Interviewer: The target is the ATP synthase epsilon chain from Chloroflexota.

Target sequence: MSSTHVEIITLEKVVYSGDVESVVVPGAEGQLGILANHASLMSILSTGLIRLISEGNEVRFNVDGGFIEVNKNSVTILADSCETVE

Starting nanobody sequence: QVQLVESGGGLVQAGGSLRLSCAASGSILRIYIMGWYRQAPGKQREVVATSSSSGITLYADSVKGRFTISRDNDKNTVDLQMNNLKPEDTADYYCRAIVLLRSGEVTNYWGQGTQVTVSS

Co-folded model of the target and the binder:
Amino acid sequence: MSSTHVEIITLEKVVYSGDVESVVVPGAEGQLGILANHASLMSILSTGLIRLISEGNEVRFNVDGGFIEVNKNSVTILADSCETVE
Amino acid sequence: QVQLVESGGGLVQAGGSLRLSCAASGSILRIYIMGWYRQAPGKQREVVATSSSSGITLYADSVKGRFTISRDNDKNTVDLQMNNLKPEDTADYYCRAIVLLRSGEVTNYWGQGTQVTVSS
Repeated sequence: MSSTHVEIITLEKVVYSGDVESVVVPGAEGQLGILANHASLMSILSTGLIRLISEGNEVRFNVDGGFIEVNKNSVTILADSCETVE
Repeated sequence: QVQLVESGGGLVQAGGSLRLSCAASGSILRIYIMGWYRQAPGKQREVVATSSSSGITLYADSVKGRFTISRDNDKNTVDLQMNNLKPEDTADYYCRAIVLLRSGEVTNYWGQGTQVTVSS
């Protein structure tokens, strides 16, 4: 039904851009799950796994710090480092 | 390229206030995040407060209710109003910006730092 537009950006490039149903990130206080119409927030990312989930598929990224901004149905992840996990 | 210039640090008594200011200049297309970090002697650098270009803010728990970040997207400045200062707030304070350069590159810049000392 609803989707969230996610961009994952490192200091050198955009690593991912697309619409997903949910985003799970390693927040400073634990895992943070973002669905459509989530309240606005900004949080620091710890080291861990970003999971992007859409239509039963999951794309995963290892991240080593950074920021996440949620604003309406838009999620921007500014990662210090970010690598796709097969 | 891009420079971040901090000002406003100094010596203040506990309970006092200071206002830090940081201005970014150079070939900037957009600033994603602009904010303040601090580092006390023997400690790791930690986030104090940050602001996104859309005005969403993040504060460290230790400063909530005492510090206020404000950002001016037109001037590319970020200020940190620090009230009710405690000796534990003593640190070097650094401005940080994550920037989209006109070249298309995304990178981050740090200021040279400004010292805040809170005496008891």

Designer: Every structure and outcome here is computed rather than measured, with effects judged by comparing predicted interfaces.

Interviewer: Numbering sequentially along the nanobody, what does p.Ser54Met do?

Designer: It is disfavored by the calculation. Ser54, in CDR2, hydrogen bonds to the target's Glu69, and the variant has no reliable binding pose. Methionine is longer and lacks the hydroxyl, which may suit this polar spot poorly.

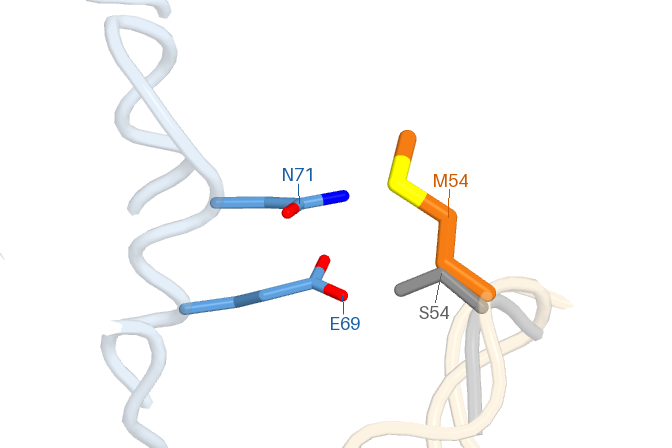
The p.Ser54Met mutation beside Glu69 and Asn71, with the old side chain gray, the new one orange and target residues blue. The close-ups each come from a single predicted structure, whose polar contacts are dashed; the discussion ignores those that don't recur across predictions.

Interviewer: What about p.Ile56Tyr with p.Leu58Met?

Designer: The pair is expected to reduce affinity. In CDR2, Ile56 rests against the target's Ser40, Leu41, Met42, Glu69 and Asn71, while Leu58 covers Met42, Ser43, Ile44 and Phe67. The variant cannot be placed with confidence. A bulky ring or a more flexible chain could spoil this largely hydrophobic fit.

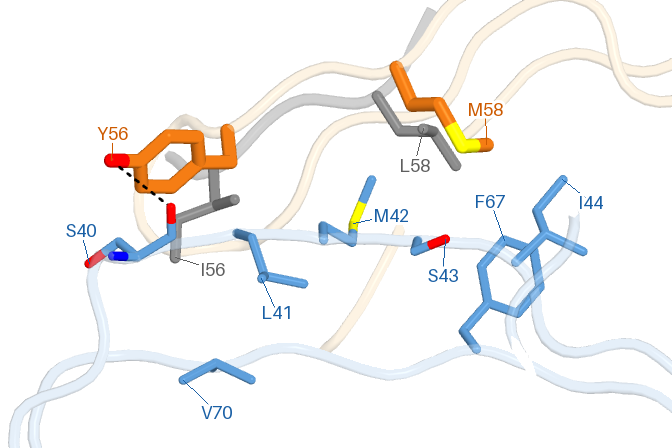
The p.Ile56Tyr and p.Leu58Met mutations with target residues Ser40 to Ile44, Phe67 and Val70.

Interviewer: And p.Ile56Arg by itself?

Designer: That is a predicted loss, with no dependable pose. Arginine might seem a partner for the target's Glu69, but Ile56 also lies against Leu41 and Met42, where a long, charged side chain is probably a poor substitute.

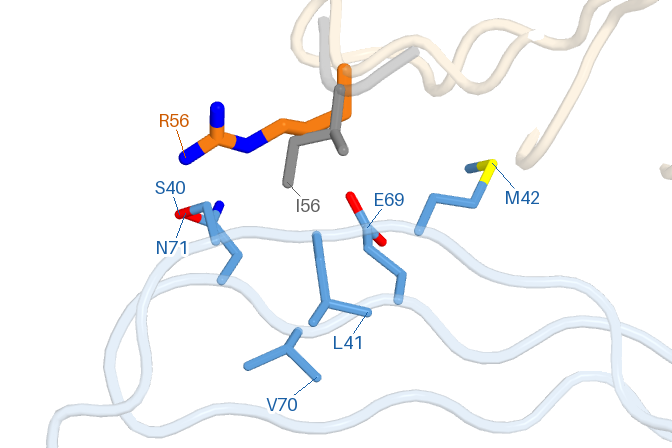
The p.Ile56Arg variant laid onto the earlier pose, near target Ser40, Met42, Glu69 and Asn71.

Interviewer: How does p.Ser52Leu fare alongside p.Arg96Pro?

Designer: The modelled interaction gets weaker. Ser52 in CDR2 sits against the target's Glu69 and hydrogen bonds to it, while Arg96 in CDR3 only grazes Phe67 and Asp80. The variant's placement is uncertain. Leucine cannot keep that bond and proline restricts the backbone, so either could be responsible.

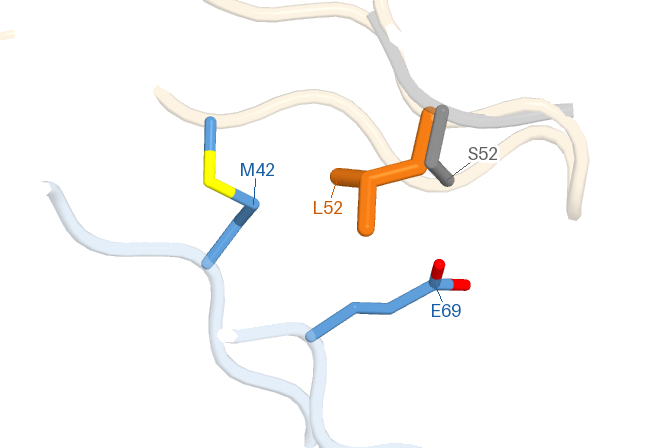
The p.Ser52Leu mutation near target Met42 and Glu69.

Interviewer: What comes of p.Ser51Arg with p.Arg96Lys?

Designer: The calculation disfavors them and finds no convincing pose. Ser51 in CDR2 only brushes the target's Met42, and Arg96 is similarly peripheral, so the old contacts explain little. Lysine keeps the charge at 96, whereas arginine at 51 adds charge and bulk, but their effects cannot be separated.

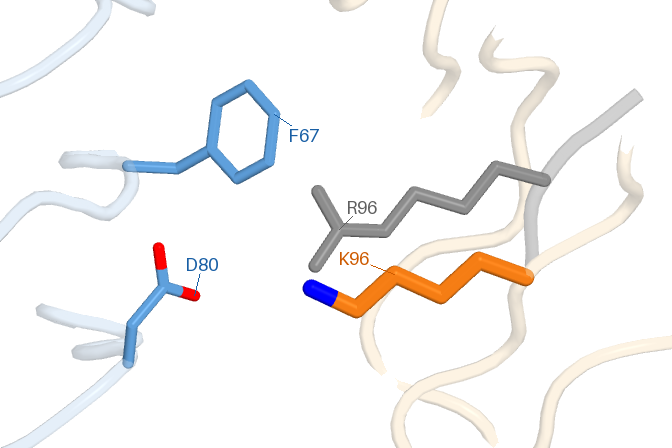
The p.Arg96Lys mutation near target Phe67 and Asp80.

Interviewer: Take p.Gly55Asn and p.Ile98Trp together.

Designer: They give a predicted gain and become the running best. In CDR3, Ile98 lies against the target's Phe67, whereas Trp98 reaches Leu11, Leu78, Ala79 and Asp80. Position 55 in CDR2 makes no consistent contact either way, and the binder's Ser54 loses its bond to Glu69. The broad indole ring plausibly helps by covering more nonpolar surface, though it is not tested alone.

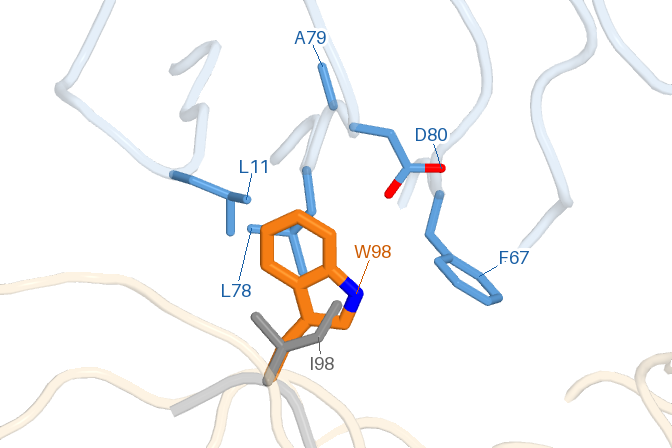
The p.Ile98Trp mutation among target Leu11, Phe67, Leu78, Ala79 and Asp80.

Interviewer: On that background, what about p.Ile33Ala with p.Ser52His?

Designer: The modelled interaction gets much weaker, and no pose is trustworthy. Ile33 in CDR1 contacts the target's hydrophobic Met42, Phe67 and Leu78, which alanine is probably too short to cover. Histidine, meanwhile, puts a ring where the small Ser52 bonds to Glu69.

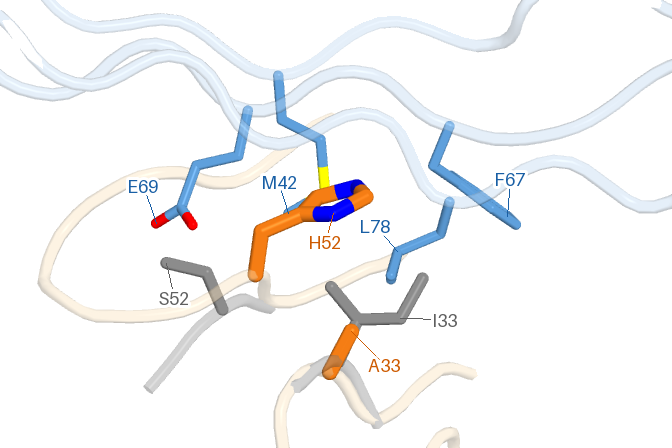
The p.Ile33Ala and p.Ser52His variant laid onto the earlier pose, with target Met42, Phe67, Glu69 and Leu78.

Interviewer: What does p.Tyr32Arg do?

Designer: It is expected to reduce affinity sharply. Tyr32 in CDR1 leans on the target's Ile9 and Leu78, and with arginine the binder has no reliable placement. Those nonpolar side chains seem to want an aromatic face more than a flexible, charged neighbor.

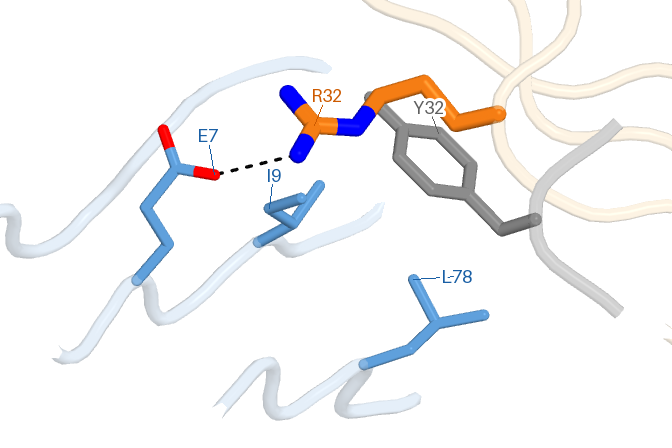
The p.Tyr32Arg mutation near target Glu7, Ile9 and Leu78.

Interviewer: And p.Ser54His combined with p.Trp98Leu?

Designer: The combination is disfavored by the calculation. In the running best, Ser54 hydrogen bonds to the target's Asn71, and Trp98 spans the patch around Leu11 and Leu78. The new pose is uncertain, but histidine may crowd the polar site, and leucine offers less surface than tryptophan.

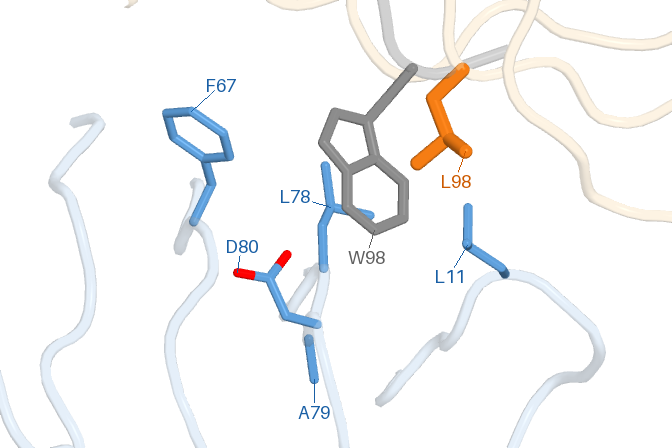
The p.Trp98Leu mutation with target Leu11, Phe67, Leu78, Ala79 and Asp80.

Interviewer: How about p.Ser52Asn with p.Arg96Lys?

Designer: That is a large predicted loss, without a credible pose. Ser52 bonds to the target's Glu69, and on this background Arg96 forms a salt bridge with Asp80. Both replacements keep similar chemistry, so size or geometry may be the problem at either site.

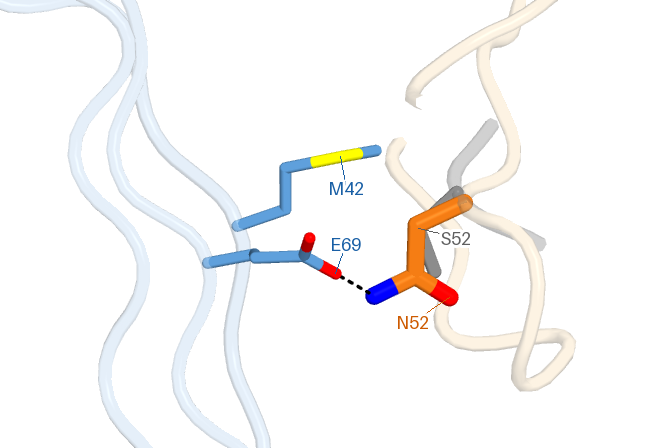
The p.Ser52Asn mutation beside target Met42 and Glu69.

Interviewer: What happens with p.Thr107Pro?

Designer: The modelled interaction weakens. Either residue at this CDR3 position only skims the target's Leu11. The binder's Val106 gains a backbone-to-backbone hydrogen bond with Leu11, but Trp98 loses its packing there. Proline may reshape the loop, trading away more than the new bond returns.

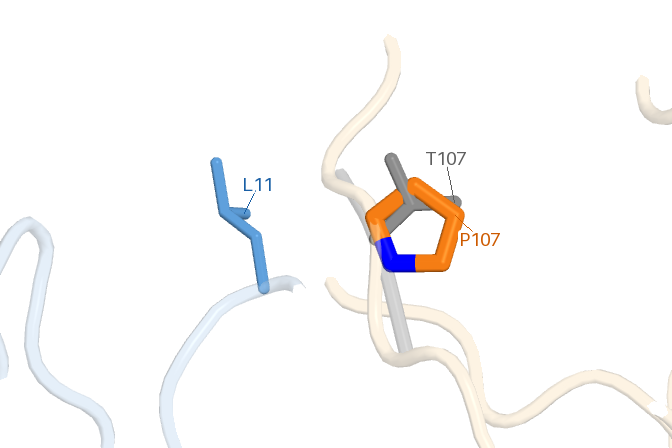
The p.Thr107Pro mutation near target Leu11.

Interviewer: What about p.Ile33Leu with p.Ser52Gly?

Designer: They are expected to enhance affinity, and both are carried forward. Leu33 keeps the contacts with the target's Met42, Phe67 and Leu78. Gly52 gives up serine's bond to Glu69, but the binder's Ser53 now bonds to that glutamate through side chain and backbone, and Ser54 through its backbone. Framework Val47 leaves the target's Ile44, and the binder's Asp61 is no longer near the target's like-charged Glu29. Glycine may let CDR2 settle around Glu69, although leucine could also contribute.

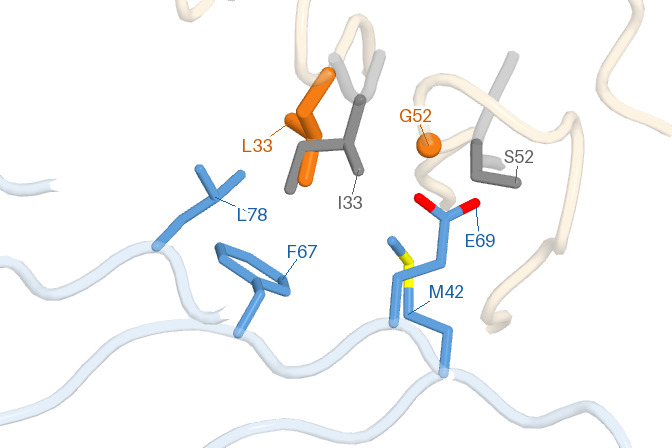
The p.Ile33Leu and p.Ser52Gly mutations with target Met42, Phe67, Glu69 and Leu78.

Interviewer: From there, what does p.Gly52Tyr do?

Designer: The calculation strongly disfavors it. Gly52 hardly touches the target's Met42 and Glu69, yet with tyrosine no dependable pose emerges. Few contacts need not mean spare room, and the ring probably obstructs the loop's approach to Glu69.

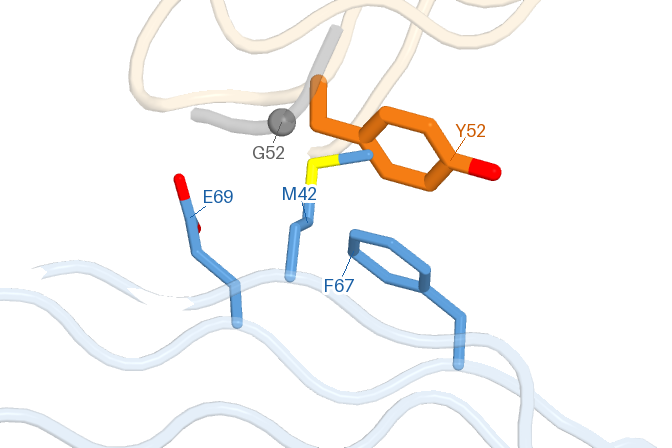
The p.Gly52Tyr mutation near target Met42, Phe67 and Glu69.

Interviewer: And p.Ser53Glu?

Designer: It is a predicted gain and joins the running best. This CDR2 residue keeps its backbone hydrogen bond to the target's Glu69 but loses the side-chain one. The contacts do not explain the improvement, especially with one acid placed near another, but they suggest that the hydroxyl is dispensable.

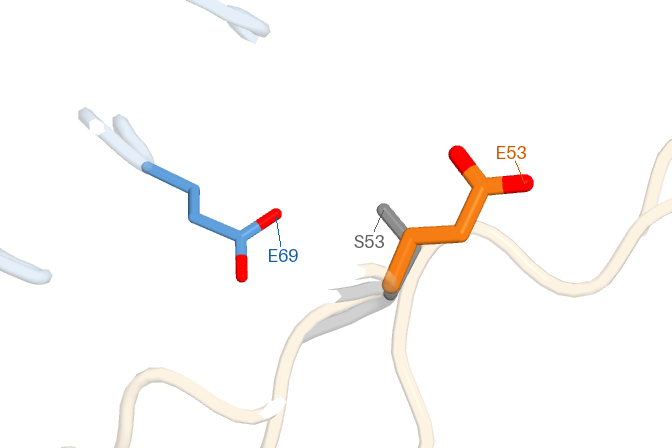
The p.Ser53Glu mutation beside target Glu69.

Interviewer: How do p.Tyr32Lys and p.Ser51Ile fare?

Designer: Together they are expected to reduce affinity greatly. Lys32 forms a salt bridge with the target's Glu7, replacing tyrosine's packing against Ile9 and Leu78, while position 51 still just brushes Met42. The binder's Val47 regains Ile44, but Arg30 loses its own bridge to Glu7, Glu53 its bond to Glu69, and Val106 its contact with Lys13. As with arginine at 32, charge seems a poor exchange for the ring, though Ile51 may share the blame.

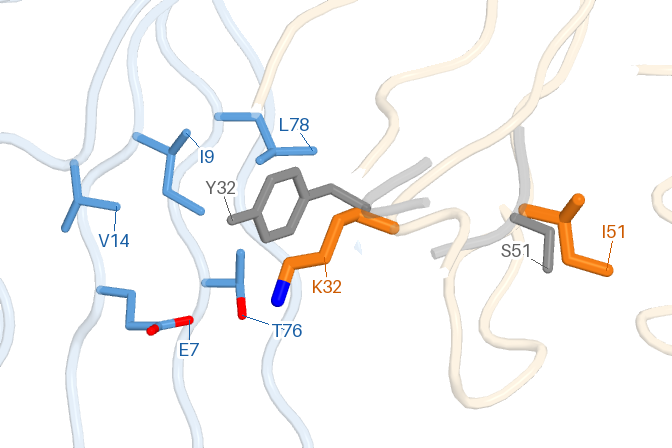
The p.Tyr32Lys and p.Ser51Ile mutations with target Glu7, Ile9, Val14, Thr76 and Leu78.

Interviewer: What about p.Asn108Gly?

Designer: The modelled interaction gets stronger, so it is kept. Asn108 in CDR3 rests on the target's Leu11, which glycine scarcely reaches, while framework Val47 gains contact with Phe67. Removing the side chain may let the binder seat differently, but the local contacts offer no clear reason.

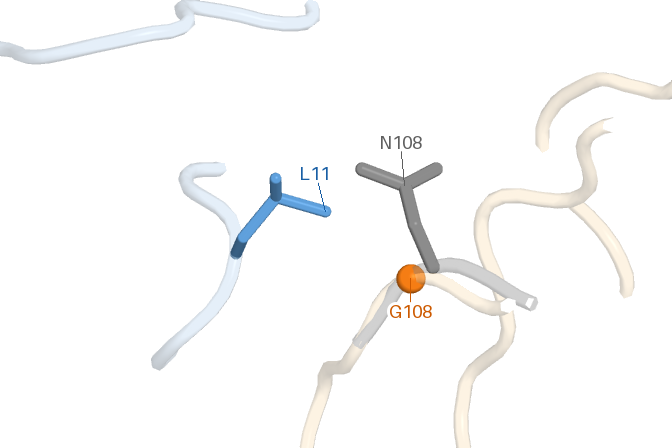
The p.Asn108Gly mutation near target Leu11.

Interviewer: What comes of p.Ile56Val with p.Arg96Phe?

Designer: The calculation favors the pair, which becomes the running best. Val56 lets go of the target's Asn71 but still meets Ser40, Leu41, Met42 and Glu69, keeping its backbone bond to Glu69. Arg96 by now only grazes Leu11, as does Phe96. The binder's Trp98 gains a hydrogen bond to the backbone of Thr10. That suggests a subtle repositioning, which cannot be assigned to either mutation.

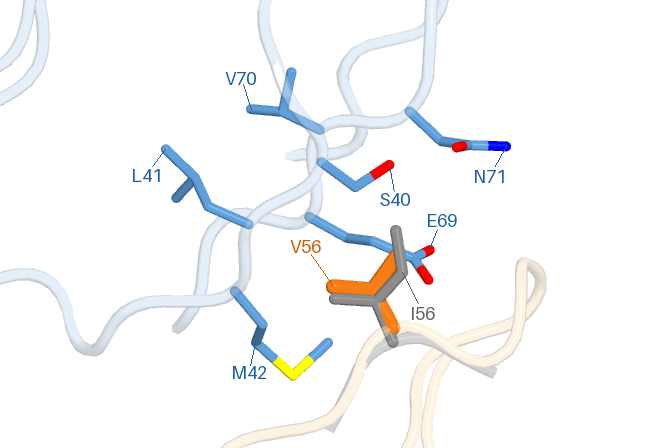
The p.Ile56Val mutation among target Ser40, Leu41, Met42, Glu69 and Asn71.

Interviewer: And p.Val56Ile with p.Trp98Ile?

Designer: A large loss is predicted. Ile56 recovers the target's Asn71, but Ile98 reaches only Leu78, giving up tryptophan's packing with Ile9, Thr10, Leu11 and Ala79 and its bond to Thr10. The binder's Val47 also loses Phe67, and Val106 loses Glu12. Since Ile56 is present in earlier favored variants, removing the indole is the likelier cause.

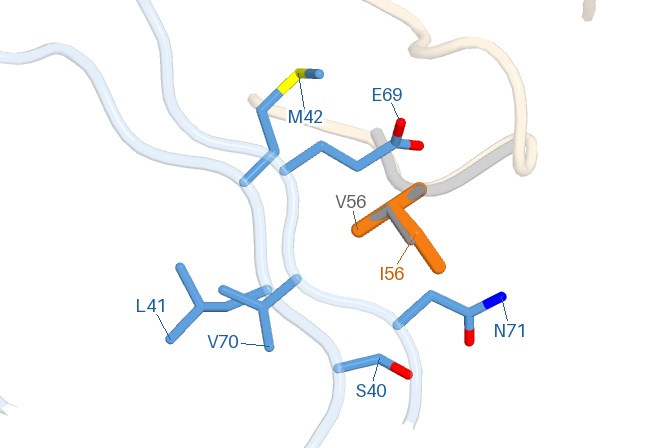
The p.Val56Ile mutation among target Ser40, Leu41, Met42, Glu69 and Asn71.

Interviewer: What does p.Gly52Gln do?

Designer: It makes the modelled interaction much weaker, with no confident placement. Glycine makes only glancing contact with the target's Met42 and Glu69. Glutamine could donate a hydrogen bond, but every variant with something larger than serine here is disfavored, which points to limited space.

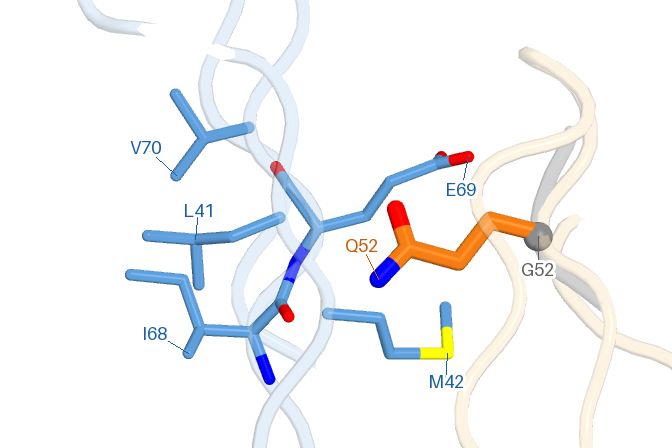
The p.Gly52Gln variant laid onto the earlier pose, near target Leu41, Met42, Glu69 and Val70.

Interviewer: Which design is best overall?

Designer: The one carrying p.Ile33Leu, p.Ser52Gly, p.Ser53Glu, p.Gly55Asn, p.Ile56Val, p.Arg96Phe, p.Ile98Trp and p.Asn108Gly. It has a confidently modelled interface and is predicted to bind far better than the start.

Its sequence is: QVQLVESGGGLVQAGGSLRLSCAASGSILRIYLMGWYRQAPGKQREVVATSGESNVTLYADSVKGRFTISRDNDKNTVDLQMNNLKPEDTADYYCFAWVLLRSGEVTGYWGQGTQVTVSS

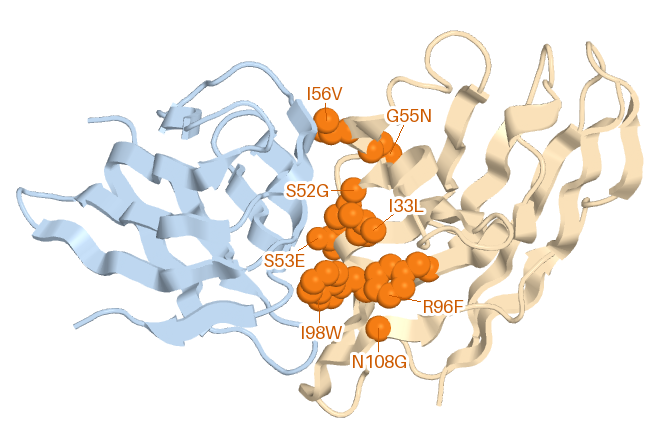
The final complex, with the target pale blue, the binder pale orange and side chains that differ from the start as orange spheres.

Interviewer: So what does this target want from a binder?

Designer: The predictions favor hydrophobic coverage of its strands. The binder's Leu33, Val47, Thr50, Val56 and Leu58 together cover the surface around the target's Met42, Ile44 and Phe67, with compact aliphatic side chains preferred at 33 and 56. Aromatic residues suit the neighboring patch: Tyr32 lies on the target's Ile9 and Leu78, and Trp98 spans Ile9 to Leu11, Leu78 and Ala79 while bonding to Thr10. The binder's Val106 lines the adjoining loop, and Arg30 pairs with the target's Glu7.

Around the target's Glu69, the predictions favor a close approach by CDR2, with glycine at 52, serine at 54 and backbone hydrogen bonds from 53, 54 and 56. They argue against bulk at 52, 54 or 56, positive charge in place of Tyr32, and proline at 107. Variants that shrink 33 to alanine or replace Trp98 with an aliphatic residue are also disfavored, though each includes another mutation.